# A minibinder against toxin CcdB

The target is toxin CcdB, from Pseudomonadota.

Target sequence: MARFDIFRMGDALVLDCQADLLSDLPTRIVVPLLPKQKAPPAKKVLNPIFRIDQAEYVLATEFVACVDRRELGAWIGTLSHCERDVVGALNLLLTGF

Starting binder: SLLREIDAVEQHFRDSPAAGYARRRTQQLRDAARGGQYADDIPRLILSLAVKTARVMERAAAQ

Co-folded model of the target and the binder:
Amino acid sequence: MARFDIFRMGDALVLDCQADLLSDLPTRIVVPLLPKQKAPPAKKVLNPIFRIDQAEYVLATEFVACVDRRELGAWIGTLSHCERDVVGALNLLLTGF
Amino acid sequence: SLLREIDAVEQHFRDSPAAGYARRRTQQLRDAARGGQYADDIPRLILSLAVKTARVMERAAAQ
Repeated sequence: MARFDIFRMGDALVLDCQADLLSDLPTRIVVPLLPKQKAPPAKKVLNPIFRIDQAEYVLATEFVACVDRRELGAWIGTLSHCERDVVGALNLLLTGF
Repeated sequence: SLLREIDAVEQHFRDSPAAGYARRRTQQLRDAARGGQYADDIPRLILSLAVKTARVMERAAAQ
């Protein structure tokens, strides 16, 4: 598993945001990916929107969570090509920039 | 109901090392539920993530 891989967790999708250097930890930092139609209007920088398998998902950055790595289910794909938007959202959440 | 599920999670962790985290997260979810912004499956997802985080905290405290 690598940074910005998308995993299934139950009926939902999560984005793995763990730095690759820290992949040996038994835990992962994840952010839920919410179907756009089920989320409130996305906040400009905090909640980037991504297309995954013909549907739009909102990155719900404010709901970042720590889970045991064994909670991550099937690999769905990756948002590694969207690093700038994801890192921008996390920076806003964590530092205010 | 969603509010009963949220209350049950807070109650479950009340004597746990994760109690402070659980209390703060469940209050955040009560506030979101009262705002009516989400279909119920979204707060339930976030609640399940909070439970998973709380269990990580309990395991860490046990070591």

Every structure and change in binding described here is predicted, not measured.

## The binder's loop and third helix

The first variant makes the substitution Y38G in the binder's loop, where the tyrosine rests against target P40 and F63. Its predicted grip loosens relative to the starting design, which remains the reference until a variant improves on it. No reliable pose emerges, but glycine plausibly gives up the ring's packing and leaves the loop more mobile.

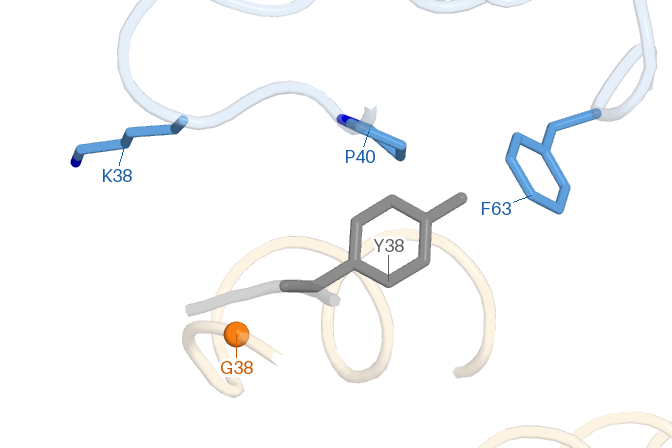
Y38G near target K38, P40 and F63, with the old side chain gray, the new one orange and target residues blue. The close-ups each come from a single predicted structure, whose polar contacts are dashed; the text counts only contacts that most of the models share.

On helix 3, K52M replaces a lysine that lies against target M9 and V67 and forms a salt bridge with E71. With K52M, the binder is predicted to hold the target less firmly. The new pose is uncertain, though methionine's similar reach suggests that the missing amino group matters.

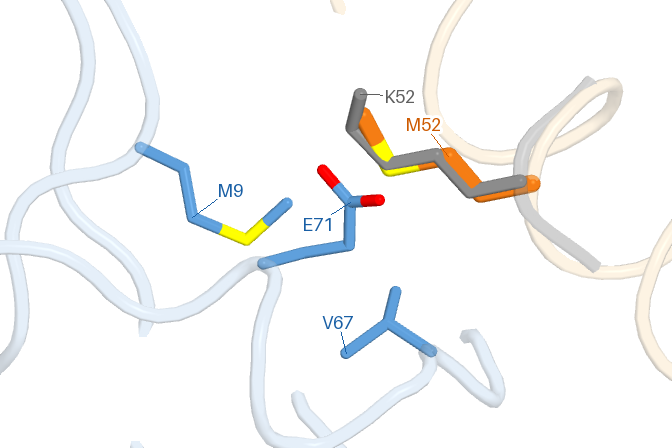
K52M beside target M9, V67 and E71.

L45F enlarges a helix 3 leucine that touches target A12. Benchmarked against the reference, this variant ranks far higher for predicted binding and becomes the new reference. The ring reaches target M9 and V14 as well as A12, apparently filling a hydrophobic patch that leucine only partly covers. Elsewhere, binder R25 and Q28 gain hydrogen bonds to the target's E62 backbone and Q28 meets target F63, while binder D41 stops packing against target K38.

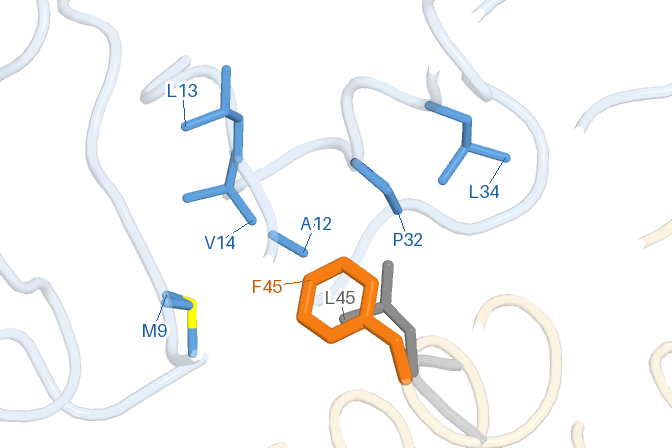
L45F among target M9, A12, V14, P32 and L34.

With F45 carried forward, I42S changes a helix 3 residue that sits against target L34 and K38. Applied to this binder, it is predicted to be detrimental to binding. Serine only grazes target L34, P35 and K38. The lost nonpolar bulk probably outweighs new contacts from binder D40 to target K38 and binder F45 to target P32.

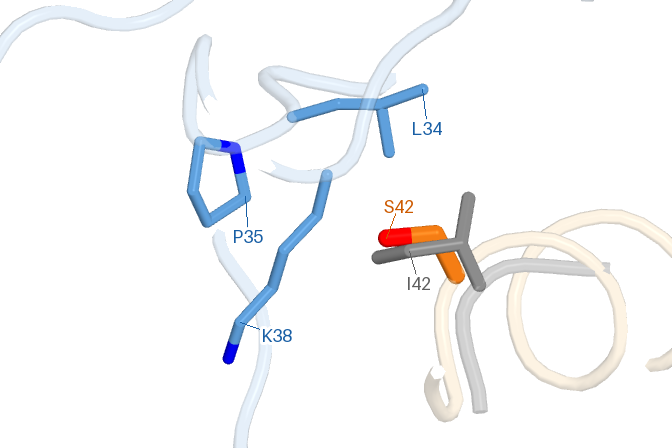
I42S beside target L34, P35 and K38.

K52Y puts an aromatic ring in place of the lysine that contacts target M9, V67 and E71. On this prediction, the substitution would make binding much weaker. There is no trustworthy pose to inspect, but a rigid, uncharged ring may fit poorly where a slender, flexible chain lay.

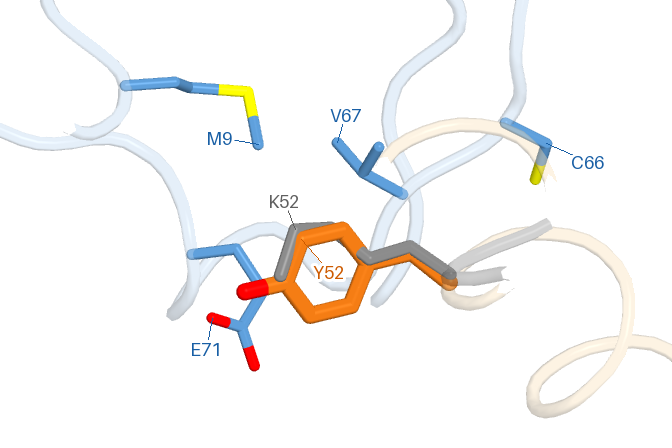
K52Y near target M9, C66, V67 and E71.

F45Y adds a hydroxyl to the binder ring that covers target M9, A12 and V14. It is expected to weaken binding greatly. Tyrosine touches target A12 and L34 but leaves M9 and V14, suggesting that the ring shifts to avoid burying a polar group in a hydrophobic patch.

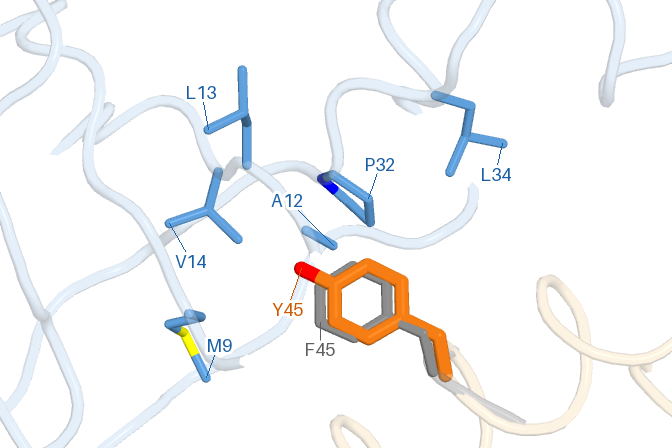
F45Y among target M9, A12, V14 and L34.

## The second helix and the loop

R25E reverses the charge of a helix 2 arginine that hydrogen-bonds to the target backbone at E62 and V64. The variant's predicted grip neither tightens nor loosens appreciably, so the reference keeps arginine. Glutamate makes no lasting contact with the target, which suggests that those hydrogen bonds are dispensable.

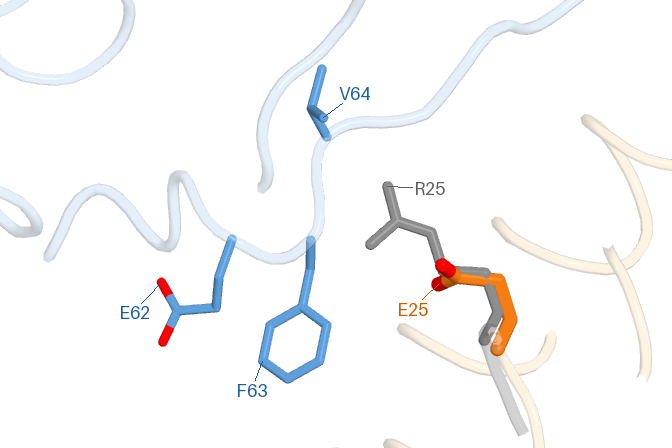
R25E near target E62, F63 and V64.

In the binder's loop, A39Y enlarges an alanine that leans on target K38. With A39Y, the modelled binder holds the target about as firmly, and the substitution is not kept. Tyrosine still packs against K38, their backbones form a hydrogen bond, and binder D40 also reaches that lysine. However, binder F45 loses target M9 and V14, so gains and losses may cancel.

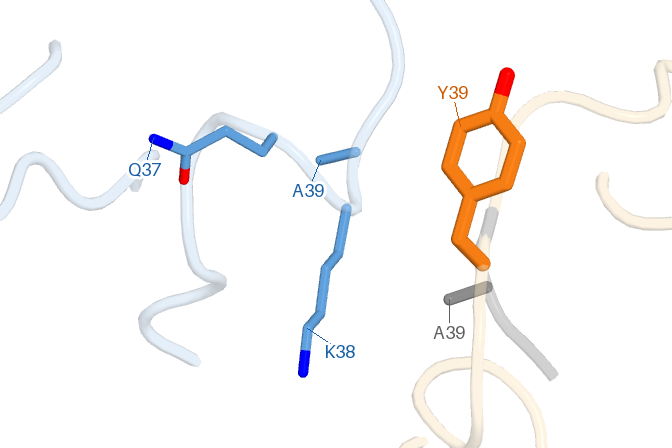
Binder A39Y beside target Q37, K38 and A39.

## Along the third helix

L49Y replaces a binder leucine nestled among target M9, P32 and A65. Set against the reference, the variant ranks far lower for predicted binding. Its pose cannot be placed with confidence, but tyrosine is probably too large or too polar for this nonpolar site.

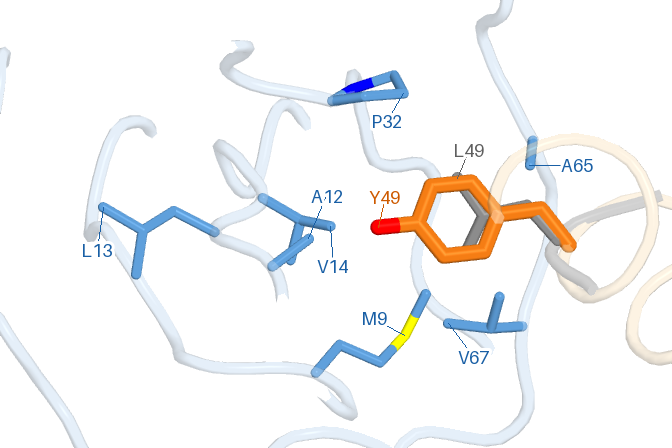
L49Y among target M9, V14, P32, A65 and V67.

D41E lengthens the binder aspartate that forms a salt bridge with target K38. The substitution is predicted to be highly detrimental to binding. Glutamate keeps the bridge and even packs against K38, but binder A39 loses that lysine and binder Q28 loses its hydrogen bond to target E62. The extra methylene may nudge the binder out of position, though these contacts hardly explain so large a penalty.

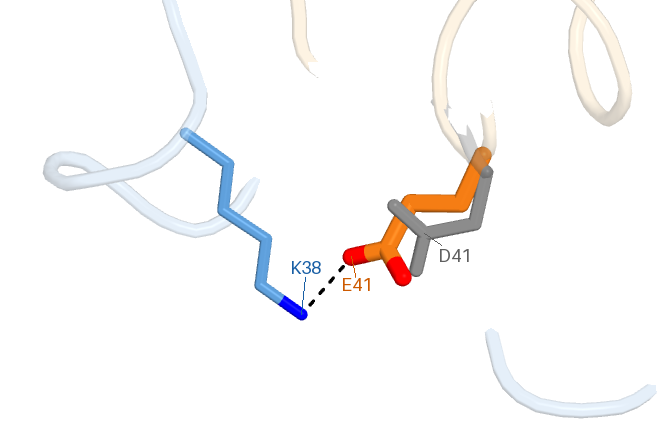
D41E beside target K38.

F45I swaps the ring spanning target M9, A12 and V14 for a branched aliphatic chain. On this prediction, binding would be much weaker. Isoleucine reaches only A12, and the contacts that binder R25 and Q28 gained with L45F disappear. Taken with leucine and tyrosine, this suggests that the patch needs both the reach of a ring and a nonpolar tip.

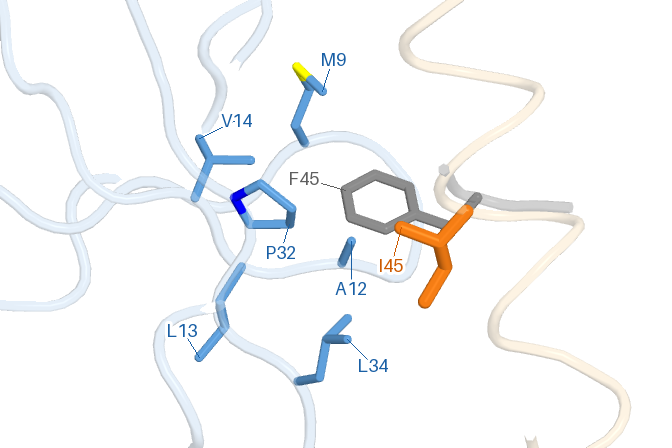
F45I among target M9, A12, V14, P32 and L34.

## Around target F63

R25Q puts a neutral amide in place of the binder arginine that bonds to the backbone of target E62 and V64. It is expected to weaken binding. Glutamine finds no stable partner, binder Q28 loses its bond to target E62, and binder F45 loses target M9. Since glutamate also gives up the arginine's bonds without a clear penalty, these secondary losses are the likelier cause.

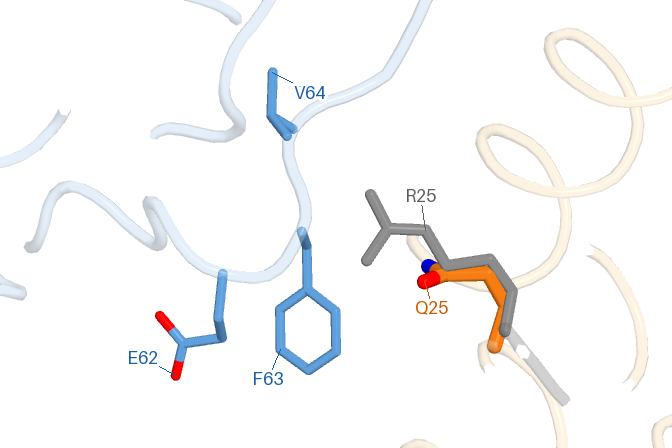
R25Q near target E62, F63 and V64.

Y38I changes the binder's loop tyrosine, which in the current reference rests on target P40. The variant's computed grip on the target loosens. Isoleucine merely brushes target K38 and P40, while binder Q37 loses P40 and binder A39 loses K38. As with glycine, removing the ring seems to leave the loop poorly seated, and hydrophobicity alone does not appear to compensate.

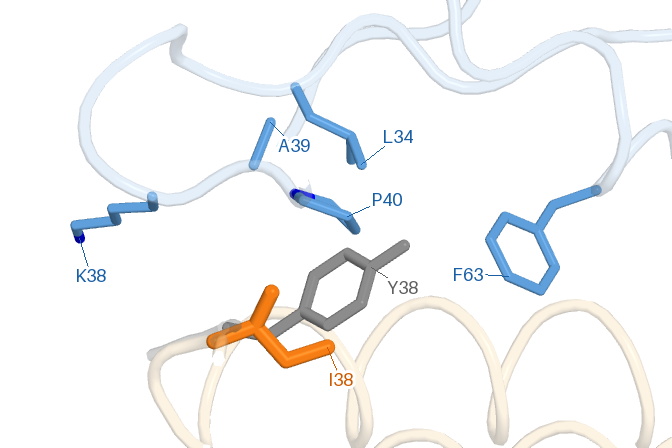
Y38I near target L34, K38, P40 and F63.

## The ends of the third helix and the adjoining loop

V56L enlarges a valine late in helix 3 that contacts target T27, C66 and V67. With V56L, the binder is predicted to hold the target less firmly. Leucine touches the same residues, so the contacts do not explain the result. The more compact valine may simply fit better.

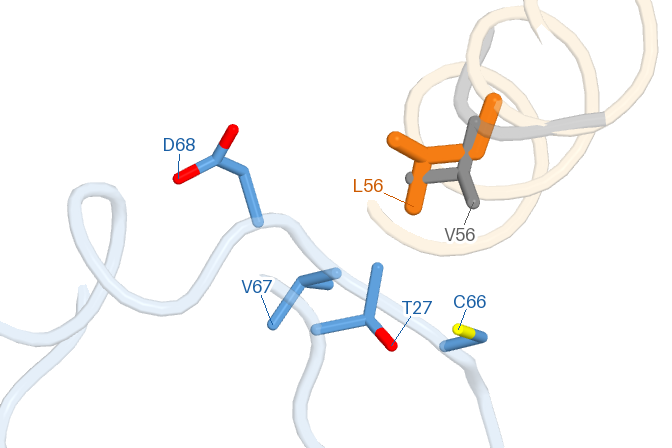
V56L beside target T27, C66, V67 and D68.

A39G removes the methyl group that the binder's loop alanine presents to target K38. Compared with the reference, the variant ranks lower for predicted binding. Glycine keeps no consistent contact with the target. Alanine and tyrosine perform alike here, so a minimal side chain seems sufficient, whether to touch the lysine or to restrain the loop.

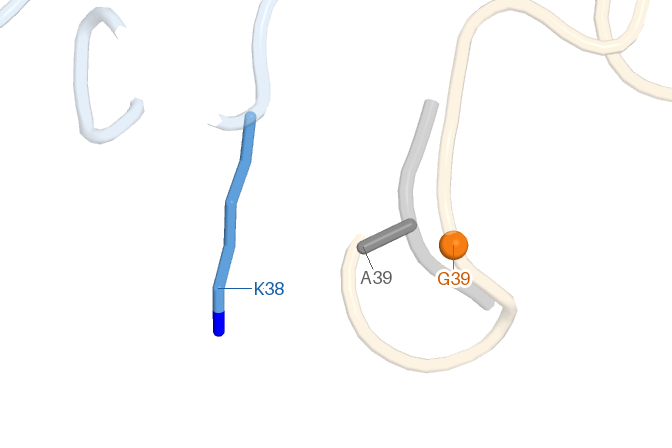
Binder A39G beside target K38.

P43I replaces a proline early in helix 3 that has no persistent contact with the target. Applied to this binder, it is predicted to be highly beneficial for binding, and the variant becomes the reference. Isoleucine makes no lasting contact either, but binder Y38 now reaches target L34 and F63, while binder Q28 loses its hydrogen bond to target E62. The effect is presumably indirect: replacing proline may let the start of the helix relax and settle the neighboring loop against the target.

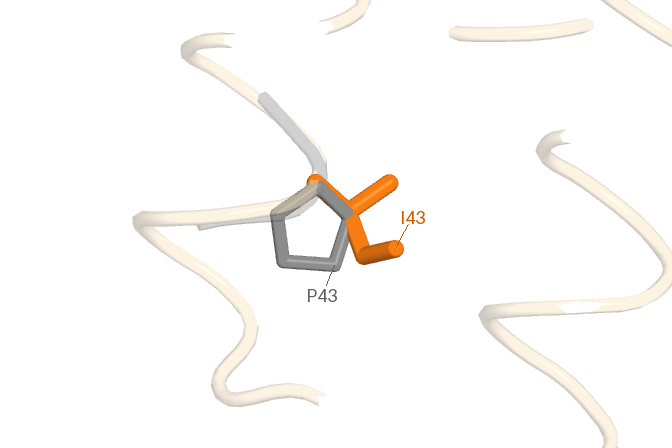
P43I, with no target residue close enough to be drawn.

On the reference carrying F45 and I43, K52V shortens the lysine that packs against target M9, V67 and E71, here without a salt bridge. On this prediction, K52V would make binding much weaker. Valine keeps V67 and E71 but misses M9, while binder Y38 loses target A39 and binder V56 loses target C66. Lost reach probably contributes, and the results with methionine and tyrosine suggest that lysine's combination of length, flexibility and charge suits the site.

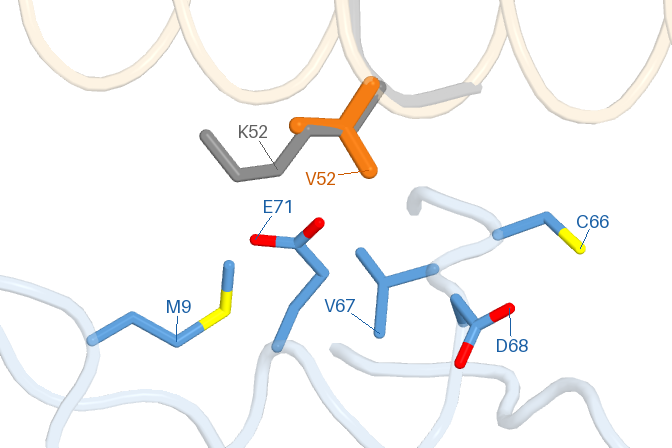
K52V near target M9, C66, V67 and E71.

## The interface as a whole

The best design combines L45F and P43I. It ranks far above the starting binder for predicted binding, and its interface is modelled with confidence.

Final binder: SLLREIDAVEQHFRDSPAAGYARRRTQQLRDAARGGQYADDIIRFILSLAVKTARVMERAAAQ

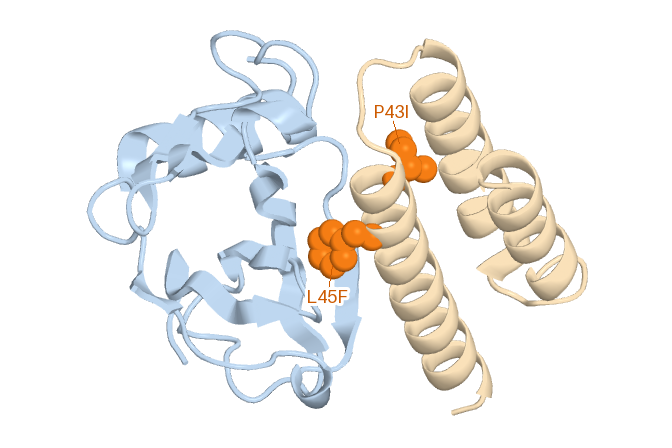
The final complex, with the target pale blue, the binder pale orange and the side chains changed by L45F and P43I as orange spheres.

The predictions favor a helix that lays closely fitted nonpolar side chains across CcdB's strands. Binder position 45 does best with phenylalanine over target M9, A12 and V14, where leucine, isoleucine and tyrosine all fall well short. Along the same face, the preferred binder residues are isoleucine at 42, leucine at 49 and valine at 56. Charged side chains flank this core, with the short aspartate at 41 facing target K38 and the long lysine at 52 lying across target M9 and V67 toward E71.

In the binder's loop, the predictions favor tyrosine at 38 against target L34, P40 and F63, and at least a methyl group at 39. Nearby, they prefer isoleucine to proline at 43, even without direct contact. Position 25 accepts arginine or glutamate but fares worse with glutamine. Binder T53 and R59 make polar contacts with target C66 and D68 respectively, though no variant tests their importance. The changes to avoid, on these predictions, are glycine at 38 or 39, polar groups at 42, 45 or 49, extra length at 41 or 56, and uncharged replacements for K52.